# Fitting an antibody to a Pseudomonas DUF3630 protein

The antibody covers a helical face of its target, a DUF3630 domain-containing protein from *Pseudomonas*. This surface is largely nonpolar, with charged residues around it and a region of strands and loops alongside.

Target sequence: MKNKIPPSELSIEKMHSGRSCLNLTSSVDWECFPDYADFILELLGGSIISKSDGADVRIWEVLIDNEYFFLAFDDFPVMITLESKSPQGDDYLPAFKALLVEKS

Starting antibody Fv, heavy and light variable domains: VH: QVQLVQSGAEVKKPGASVKVSCKASGYTFTTYYINWMRQAPGQGLEWMGWINPFNGETTYADKFQGRVTFTLDTSISTAYMELSRLRSDDTAVYYCARGTEDSPNLAFAYWGQGTLVTVSS VL: DVVMTQSPLSLPVTLGQPASISCRSSQSLEVVKGISNLHWYLQKPGQSPQLLIYLTSVRASGVPDRFSGSGSGTDFTLKISRVEAEDVGVYYCMQSRHTPPTFGQGTKLEIK

The predicted pose of the binder on its target:
């Protein structure tokens, strides 16, 4: 189980949809994703709303301060991201990154 | 190297319009909002609005709604601000600005050099 | 609109001494615990504003570590541990938690 936050992997990107996402880590595998998600959400003050696990991806809907995000695991290549679902959610990601850098 | 270069100073009469350009270089123009601010002589800063070059969406501060228009020419990485029905209290330095890489829509890391617009009869 | 109130408005300081500028907002700017969408700019004489601090406490690229930001919710502080001649200018706080973004009135720092 990984409880550390590697600050060098934290970055914000714009997705094809025009929404932003926060890249979290490439160091957590499929089996460790649930514990990692609990760790991240405790830091961010969020909760899990639903879980959707596919063949190569895990996409968990989460609620943080009245905004919904996708906490996603992709297995090819391995990456965990926090994806915004709205323009308002885009504006949360810089503060999330700043908090995670502080706690690393 | 990120740069925002604005058009030169303008002198206008009341009732006219002015169009200020902001040419961006050193980054992918469509990935960052362009914000517009102004500063009257000896005064503080005032936000006028933003435009999203990805899709052309705009937000204008209520004070300027109906008088200001933001436009783009993405082929030359340039944003424009047009202010109409000018009054003497529109005399100010006008700035364009872009956010940080970490906070692209929230905090303004890169500013144009400013464009003085003087409105006098 | 969120009202941003700075104190003091005029700040004469002796070279090498610390300086502190306060910014208060009429609404909470907090996004997550300890991180608010509150930013600090310096406008040196005759220049465009330059970003010093964003997200309460994050120093912008190239900003000396004698500058620090802190605060929570509605009360924020910019500190300069040792004032240098190049620090002269007007300091503005700005919030971008709520639309429209709004600036404080400015604090003019000068060497006495």
């Amino acid at each position: 189980m990984k409880n550390k936050i590697p600050p060098s992997e934290l970055s914000i990107e714009k997705m094809h949809s025009g929404r932003s996402c926060l890249n979290l880590t490439s160091s957590v595998d499929w089996e460790c994703f649930p514990d990692y998600a609990d760790f991240i959400l405790e830091l961010l003050g969020g909760s899990i709303i639903s879980k959707s696990d596919g063949a190569d991806v895990r996409i968990w809907e989460v609620l943080i301060d009245n905004e919904y995000f996708f906490l996603a695991f992709d297995d090819f290549p391995v990456m965990i991201t926090l994806e915004s679902k709205s323009p308002q959610g885009d504006d949360y990601l810089p503060a999330f990154k700043a908090l995670l850098v502080e706690k690393s | 190297q990120v740069q925002l270069v604005q058009s030169g100073a303008e002198v206008k009469k009341p009732g006219a319009s002015v169009k200020v350009s902001c040419k961006a270089s050193g980054y992918t123009f469509t990935t960052y909002y362009i914000n517009w601010m102004r500063q009257a002589p000896g005064q503080g800063l005032e936000w006028m609005g933003w435009i999203n070059p990805f899709n052309g969406e705009t937000t204008y501060a209520d004070k300027f709604q109906g008088r200001v228009t933001f436009t783009l020419d993405t082929s030359i990485s340039t944003a424009y601000m047009e202010l109409s029905r000018l009054r003497s209290d529109d005399t100010a330095v006008y700035y364009c600005a872009r956010g940080t890489e970490d906070s692209p829509n929230l905090a303004f890391a890169y500013w144009g050099q400013g464009t003085l617009v003087t409105v006098s009869s | 609109d969120v009202v941003m109130t700075q104190s003091p408005l005029s700040l004469p300081v002796t070279l090498g001494q610390p300086a502190s500028i306060s910014c208060r907002s009429s609404q909470s700017l907090e996004v997550v615990k300890g991180i608010s969408n509150l930013h600090w700019y310096l406008q040196k004489p005759g220049q465009s504003p330059q970003l010093l601090i964003y997200l309460t406490s994050v120093r912008a690229s190239g900003v000396p570590d004698r500058f620090s930001g802190s605060g929570s919710g509605t009360d924020f502080t910019l500190k300069i541990s040792r004032v240098e001649a190049e620090d002269v200018g007007v300091y503005y706080c700005m919030q971008s938690r709520h639309t429209p973004p709004t600036f404080g009135q400015g604090t003019k720092l000068e060497i006495k």

All structures here are computed, so read every change in binding as a prediction rather than a measurement. Antibody residues are marked heavy or light and numbered sequentially along each chain; unmarked residues belong to the target.

At the start, light V31, V32, I35 and L55 cover the target helix between Y92 and L99, while heavy S103 and L106 meet it around P94. Salt bridges join light R97 to D65 and heavy D102 to K97. Alongside, heavy T31 and F54 reach K14 and G18 on the target. Each round makes one swap in the parent sequence, meaning the best design so far.

## The helical face

Would light V31L mature affinity? No, it is predicted to erode affinity severely. This CDR-L1 valine rests against Y92 and A95, and with leucine the model finds no reliable binding position. The space may be too tight for a longer side chain, even an equally nonpolar one.

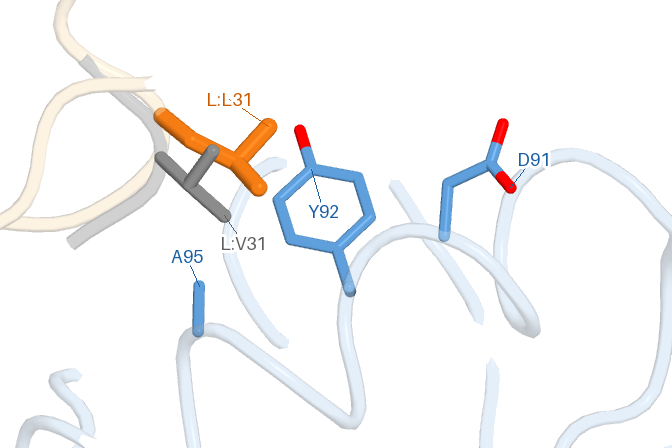
Light V31L near D91, Y92 and A95, with the old side chain gray, the new one orange and target residues blue. Here and below, any dashes link polar atoms that lie close in one sampled model; a bond that most other predictions lack is treated as absent in the text.

Does light R97Y leave binding increased, decreased or unchanged? Greatly decreased, by prediction. The CDR-L3 arginine pairs with D65 and hydrogen-bonds to Y92, whereas the tyrosine variant cannot be placed with confidence. Losing the positive charge opposite D65 is a likely contributor.

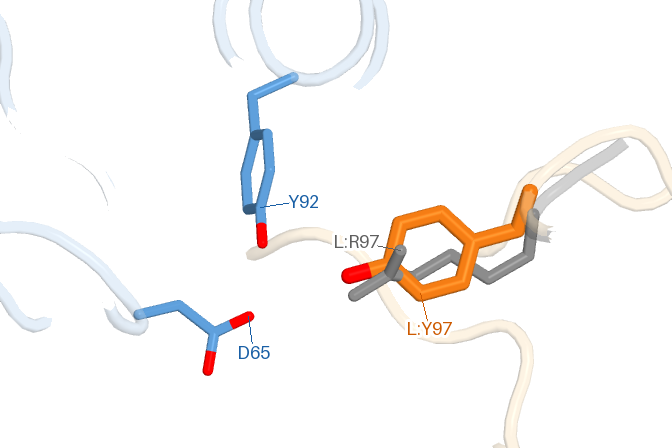
Light R97Y laid onto the parent's pose beside D65 and Y92.

Does light L55G affect how the antibody binds? It seems to: modelled binding weakens sharply. The CDR-L2 leucine covers P94 and A95. Glycine has no side chain to bury that nonpolar patch, which may explain why no dependable pose emerges.

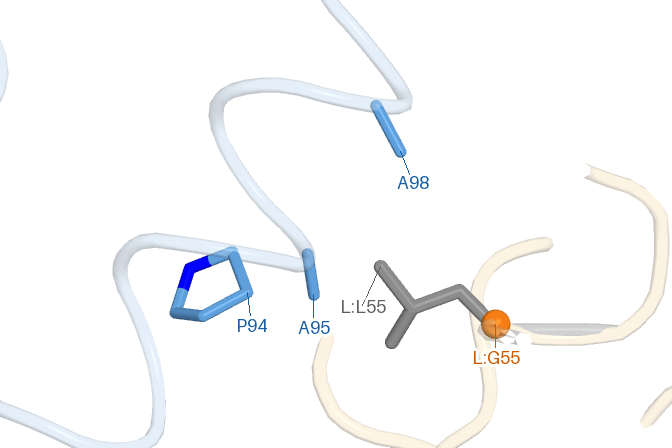
Light L55G laid onto the parent's pose beside P94, A95 and A98.

Would heavy S103Y count as affinity-maturing? No, predicted affinity falls steeply. The small CDR-H3 serine lies against P94, and tyrosine leaves the docking uncertain. Its ring may be too bulky for this part of the loop.

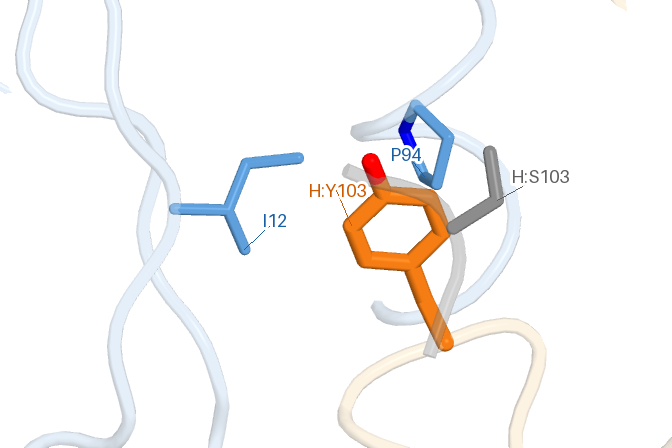
Heavy S103Y with target residues I12 and P94.

How should the effect of light N37K be classified? As a large decrease in computed binding. This CDR-L1 asparagine only grazes D91. Lysine could in principle pair with that acid, but the variant has no trustworthy pose, so its contacts cannot explain the loss.

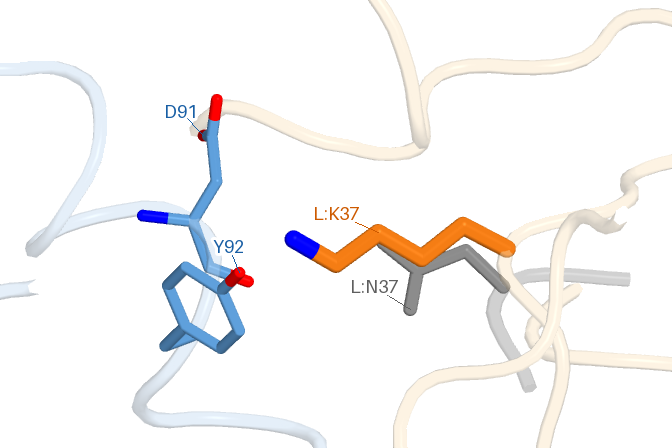
Light N37K with target residues D91 and Y92.

## The strand edge around K14

Does heavy T31Y affect binding? It doesn't appear to: the prediction is about the same. The backbone hydrogen bond from this CDR-H1 position to K14 survives, the new ring leans on K14, and heavy F54 picks up S17. The added contact brings no clear benefit, and threonine stays.

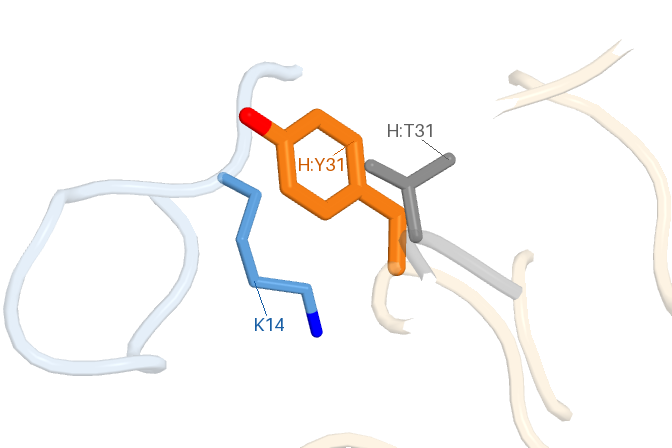
Heavy T31Y beside target residue K14.

Would heavy N52S mature affinity? No, predicted affinity stays essentially flat. Neither side chain at this CDR-H2 position keeps in touch with the target, although heavy F54 now meets K14. The swap is not kept.

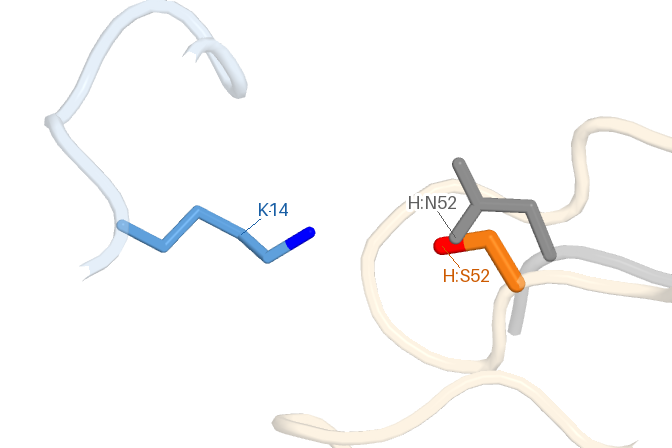
Heavy N52S with target residue K14.

## The patch around F96 and L99

Does light V32Y raise binding, lower it or leave it alone? It lowers predicted binding. Valine sits against A95, F96 and L99. Tyrosine keeps the latter two, reaches L44, I64, D65 and Y92, and hydrogen-bonds to the L44 backbone.

Its neighbours give up contacts, however: light V31 loses A95, light I35 loses L99, and light R97 loses its salt bridge to D65. Those losses probably outweigh the ring's wider reach. The starting design remains the parent sequence.

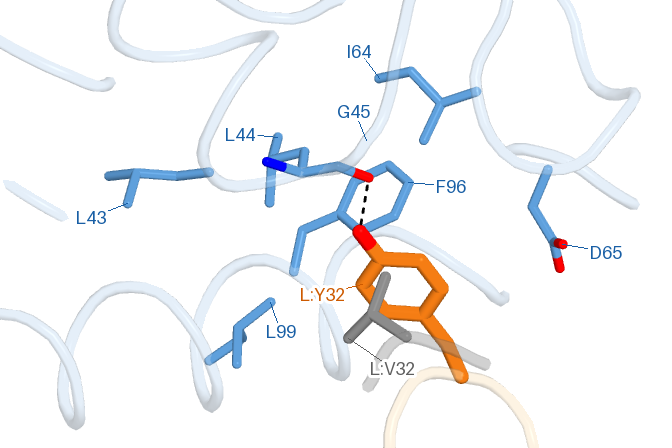
Light V32Y among target residues including L44, I64, D65, F96 and L99.

## CDR-H3 between strand and helix

Does heavy P104M affect binding? It seems to: modelled binding improves. Proline only brushes P94, while methionine reaches I12 on a target strand. Heavy F54 also gains S17, and heavy S103 eases away from P94. A flexible nonpolar side chain plausibly suits the isoleucine surface, and the swap joins the parent sequence.

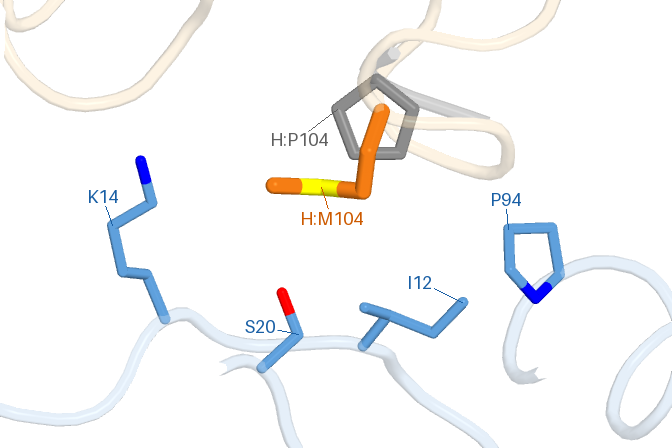
Heavy P104M with target residues I12, K14, S20 and P94.

Would heavy S103E be affinity-maturing? No, it erodes predicted affinity greatly. Serine's faint contact with P94 gives way to equally faint contacts with E13 and K14, and heavy M104 loses I12. The longer, charged side chain may disturb the loop without finding a firm partner.

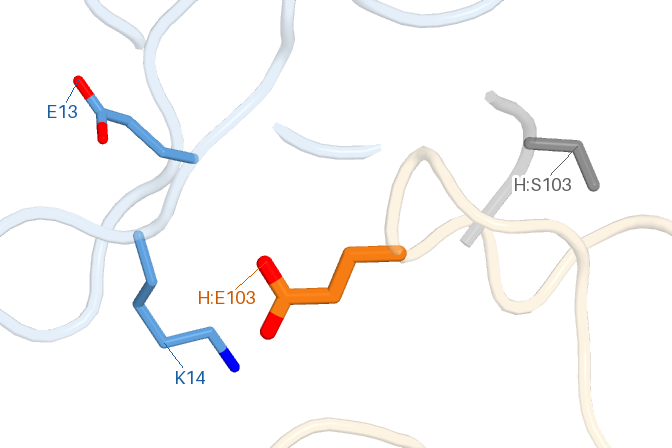
Heavy S103E near E13 and K14, with the parent antibody laid onto the new pose.

Is binding increased, decreased or unchanged by heavy D102L? Sharply decreased, in the model. The salt bridge to K97 disappears, and leucine instead lies against I12 and E13, with a backbone hydrogen bond to S20. The antibody shifts and heavy M104 loses I12, suggesting that the charge pair helps position the loop.

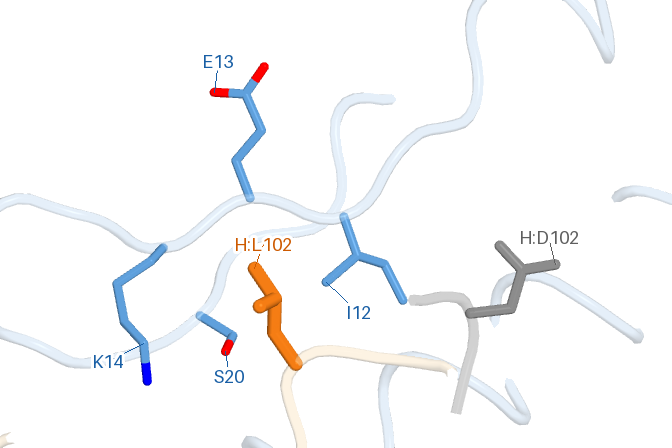
Heavy D102L near I12, E13, K14 and S20, with the parent antibody laid onto the new pose.

Does heavy D102K make a difference? It seems to: predicted binding is far weaker. Lysine cannot pair with K97 and merely skims I12. In the shifted complex, heavy E101 takes over K97 and heavy M104 meets P94, but heavy F54 loses S17 and G18, and heavy L106 loses D91. A salt bridge from the neighbouring position is apparently no substitute.

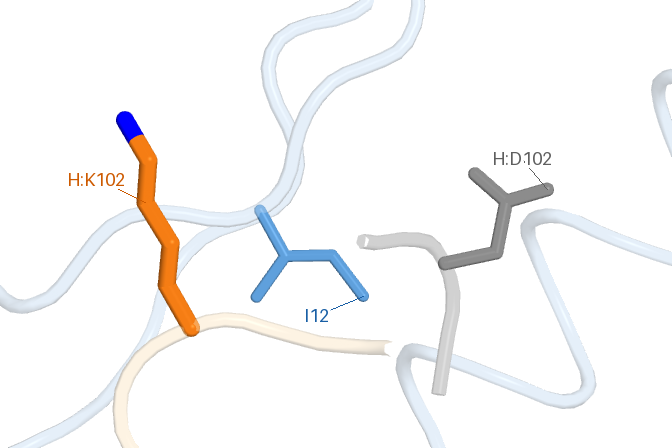
Heavy D102K near I12, with the parent antibody laid onto the new pose.

## The polar rim

Would light R97N mature affinity? No, computed affinity declines. Asparagine gives up the D65 salt bridge and makes no lasting target contact, though light L55 gains contact with A95. Together with the tyrosine round, this suggests that a neutral polar group cannot replace the long, charged arginine.

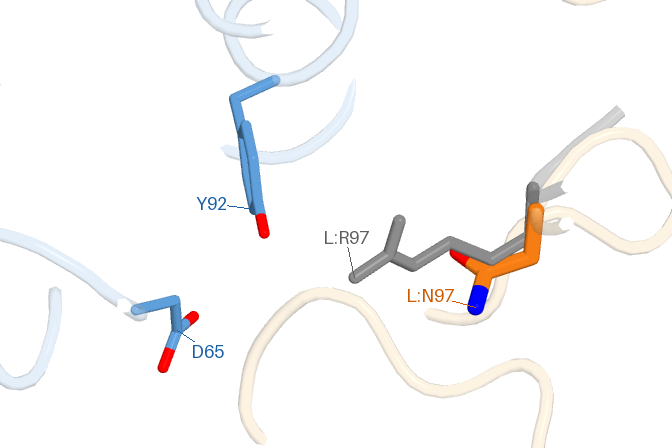
Light R97N with target residues D65 and Y92.

How should the effect of heavy N55D be classified? As an increase in predicted binding. Neither residue at this CDR-H2 position touches the target consistently, so the contacts do not explain the gain. The swap joins heavy P104M in the parent sequence.

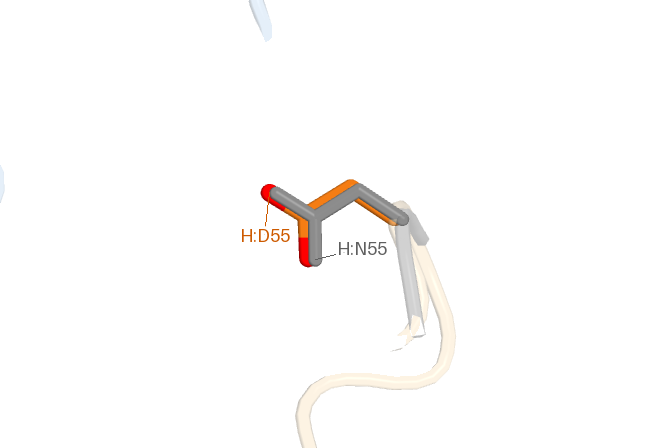
Heavy N55D, with no target residue close enough to be drawn.

## The helix from D91 to A95

Does heavy S103G affect binding? It seems to: modelled binding weakens. Both serine and glycine have only glancing contact with P94, leaving no evident cause at the interface. Glycine may make the loop too flexible, whereas the larger replacements may crowd it.

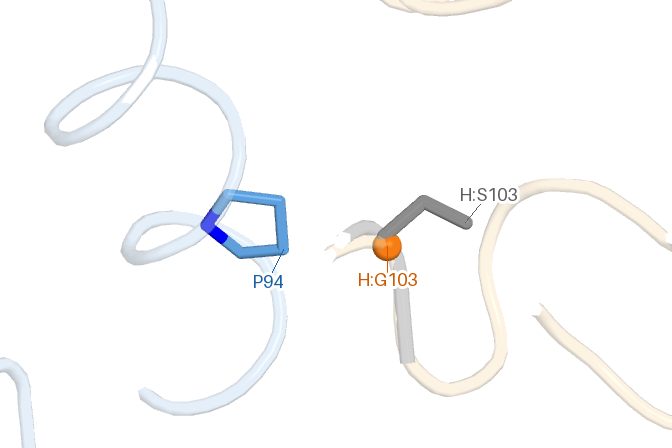
Heavy S103G beside target residue P94.

Would light V31Y count as affinity-maturing? No, a large loss of affinity is predicted. Tyrosine retains Y92 and A95, adds D91 and hydrogen-bonds to the Y92 backbone, but the antibody moves. Heavy Y32 gains K14 and heavy D102 gains I12 and P94. Meanwhile heavy T31 loses its hydrogen bond to K14, heavy M104 loses I12, and light V32 loses L99. As with leucine, extra bulk here seems incompatible with the original fit.

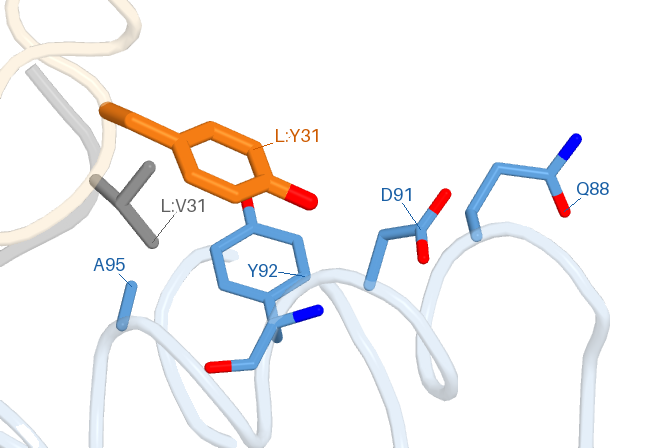
Light V31Y with target residues Q88, D91, Y92 and A95.

Does heavy L106V increase binding, decrease it or leave it unchanged? It increases predicted binding. Valine touches D91 and P94 just as leucine does, so the partners alone do not explain why. Its shorter, beta-branched shape may fit more comfortably or steady CDR-H3. The swap is kept.

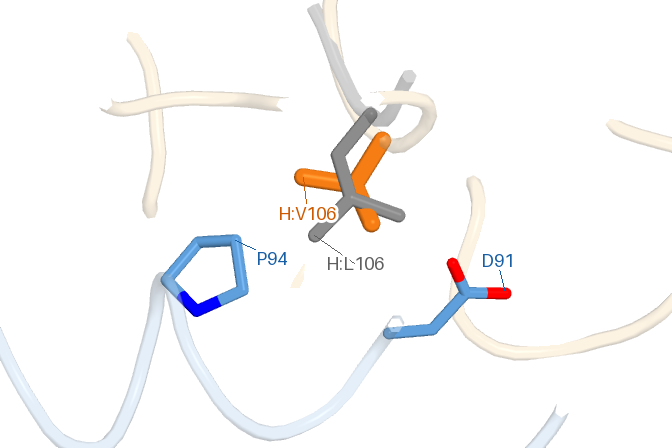
Heavy L106V with target residues D91 and P94.

## The whole interface

The best design carries heavy N55D/P104M/L106V and an unchanged light chain. It is predicted to bind far better than the start, and its interface is modelled with confidence.

Final sequence: VH: QVQLVQSGAEVKKPGASVKVSCKASGYTFTTYYINWMRQAPGQGLEWMGWINPFDGETTYADKFQGRVTFTLDTSISTAYMELSRLRSDDTAVYYCARGTEDSMNVAFAYWGQGTLVTVSS VL: DVVMTQSPLSLPVTLGQPASISCRSSQSLEVVKGISNLHWYLQKPGQSPQLLIYLTSVRASGVPDRFSGSGSGTDFTLKISRVEAEDVGVYYCMQSRHTPPTFGQGTKLEIK

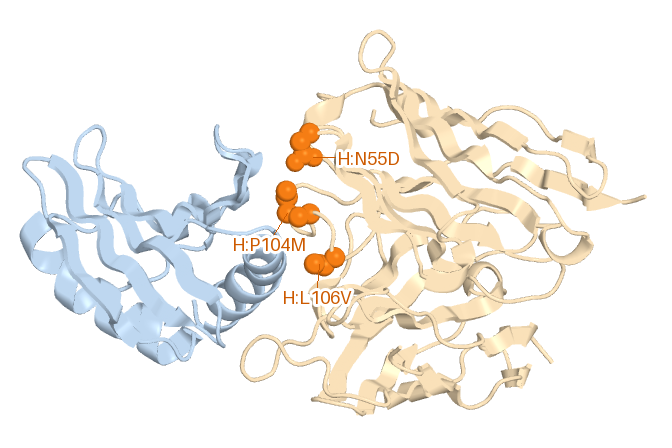
The final complex, with the target pale blue, the antibody pale orange and side chains that differ from the start as orange spheres.

On this target, the predictions favor a close aliphatic cover over the helix from D91 to L99, supplied by light V31, V32, I35 and L55 and heavy V106. They also favor two charge pairs: light R97 with D65, and heavy D102 with K97.

Between strand and helix, the preferred side chain is a flexible nonpolar one, heavy M104, which touches both I12 and P94 in the final model. Alongside, heavy T31 keeps its backbone hydrogen bond to K14, and the aromatic heavy F54 covers S17 and G18. Serine at heavy 103 and aspartate at heavy 55 are favored despite little or no direct contact.

The predictions argue against enlarging light V31 or V32, stripping the side chain from light L55, putting lysine at light 37, replacing heavy S103 or breaking either salt bridge. Judge any new contact by what it costs the rest of the interface.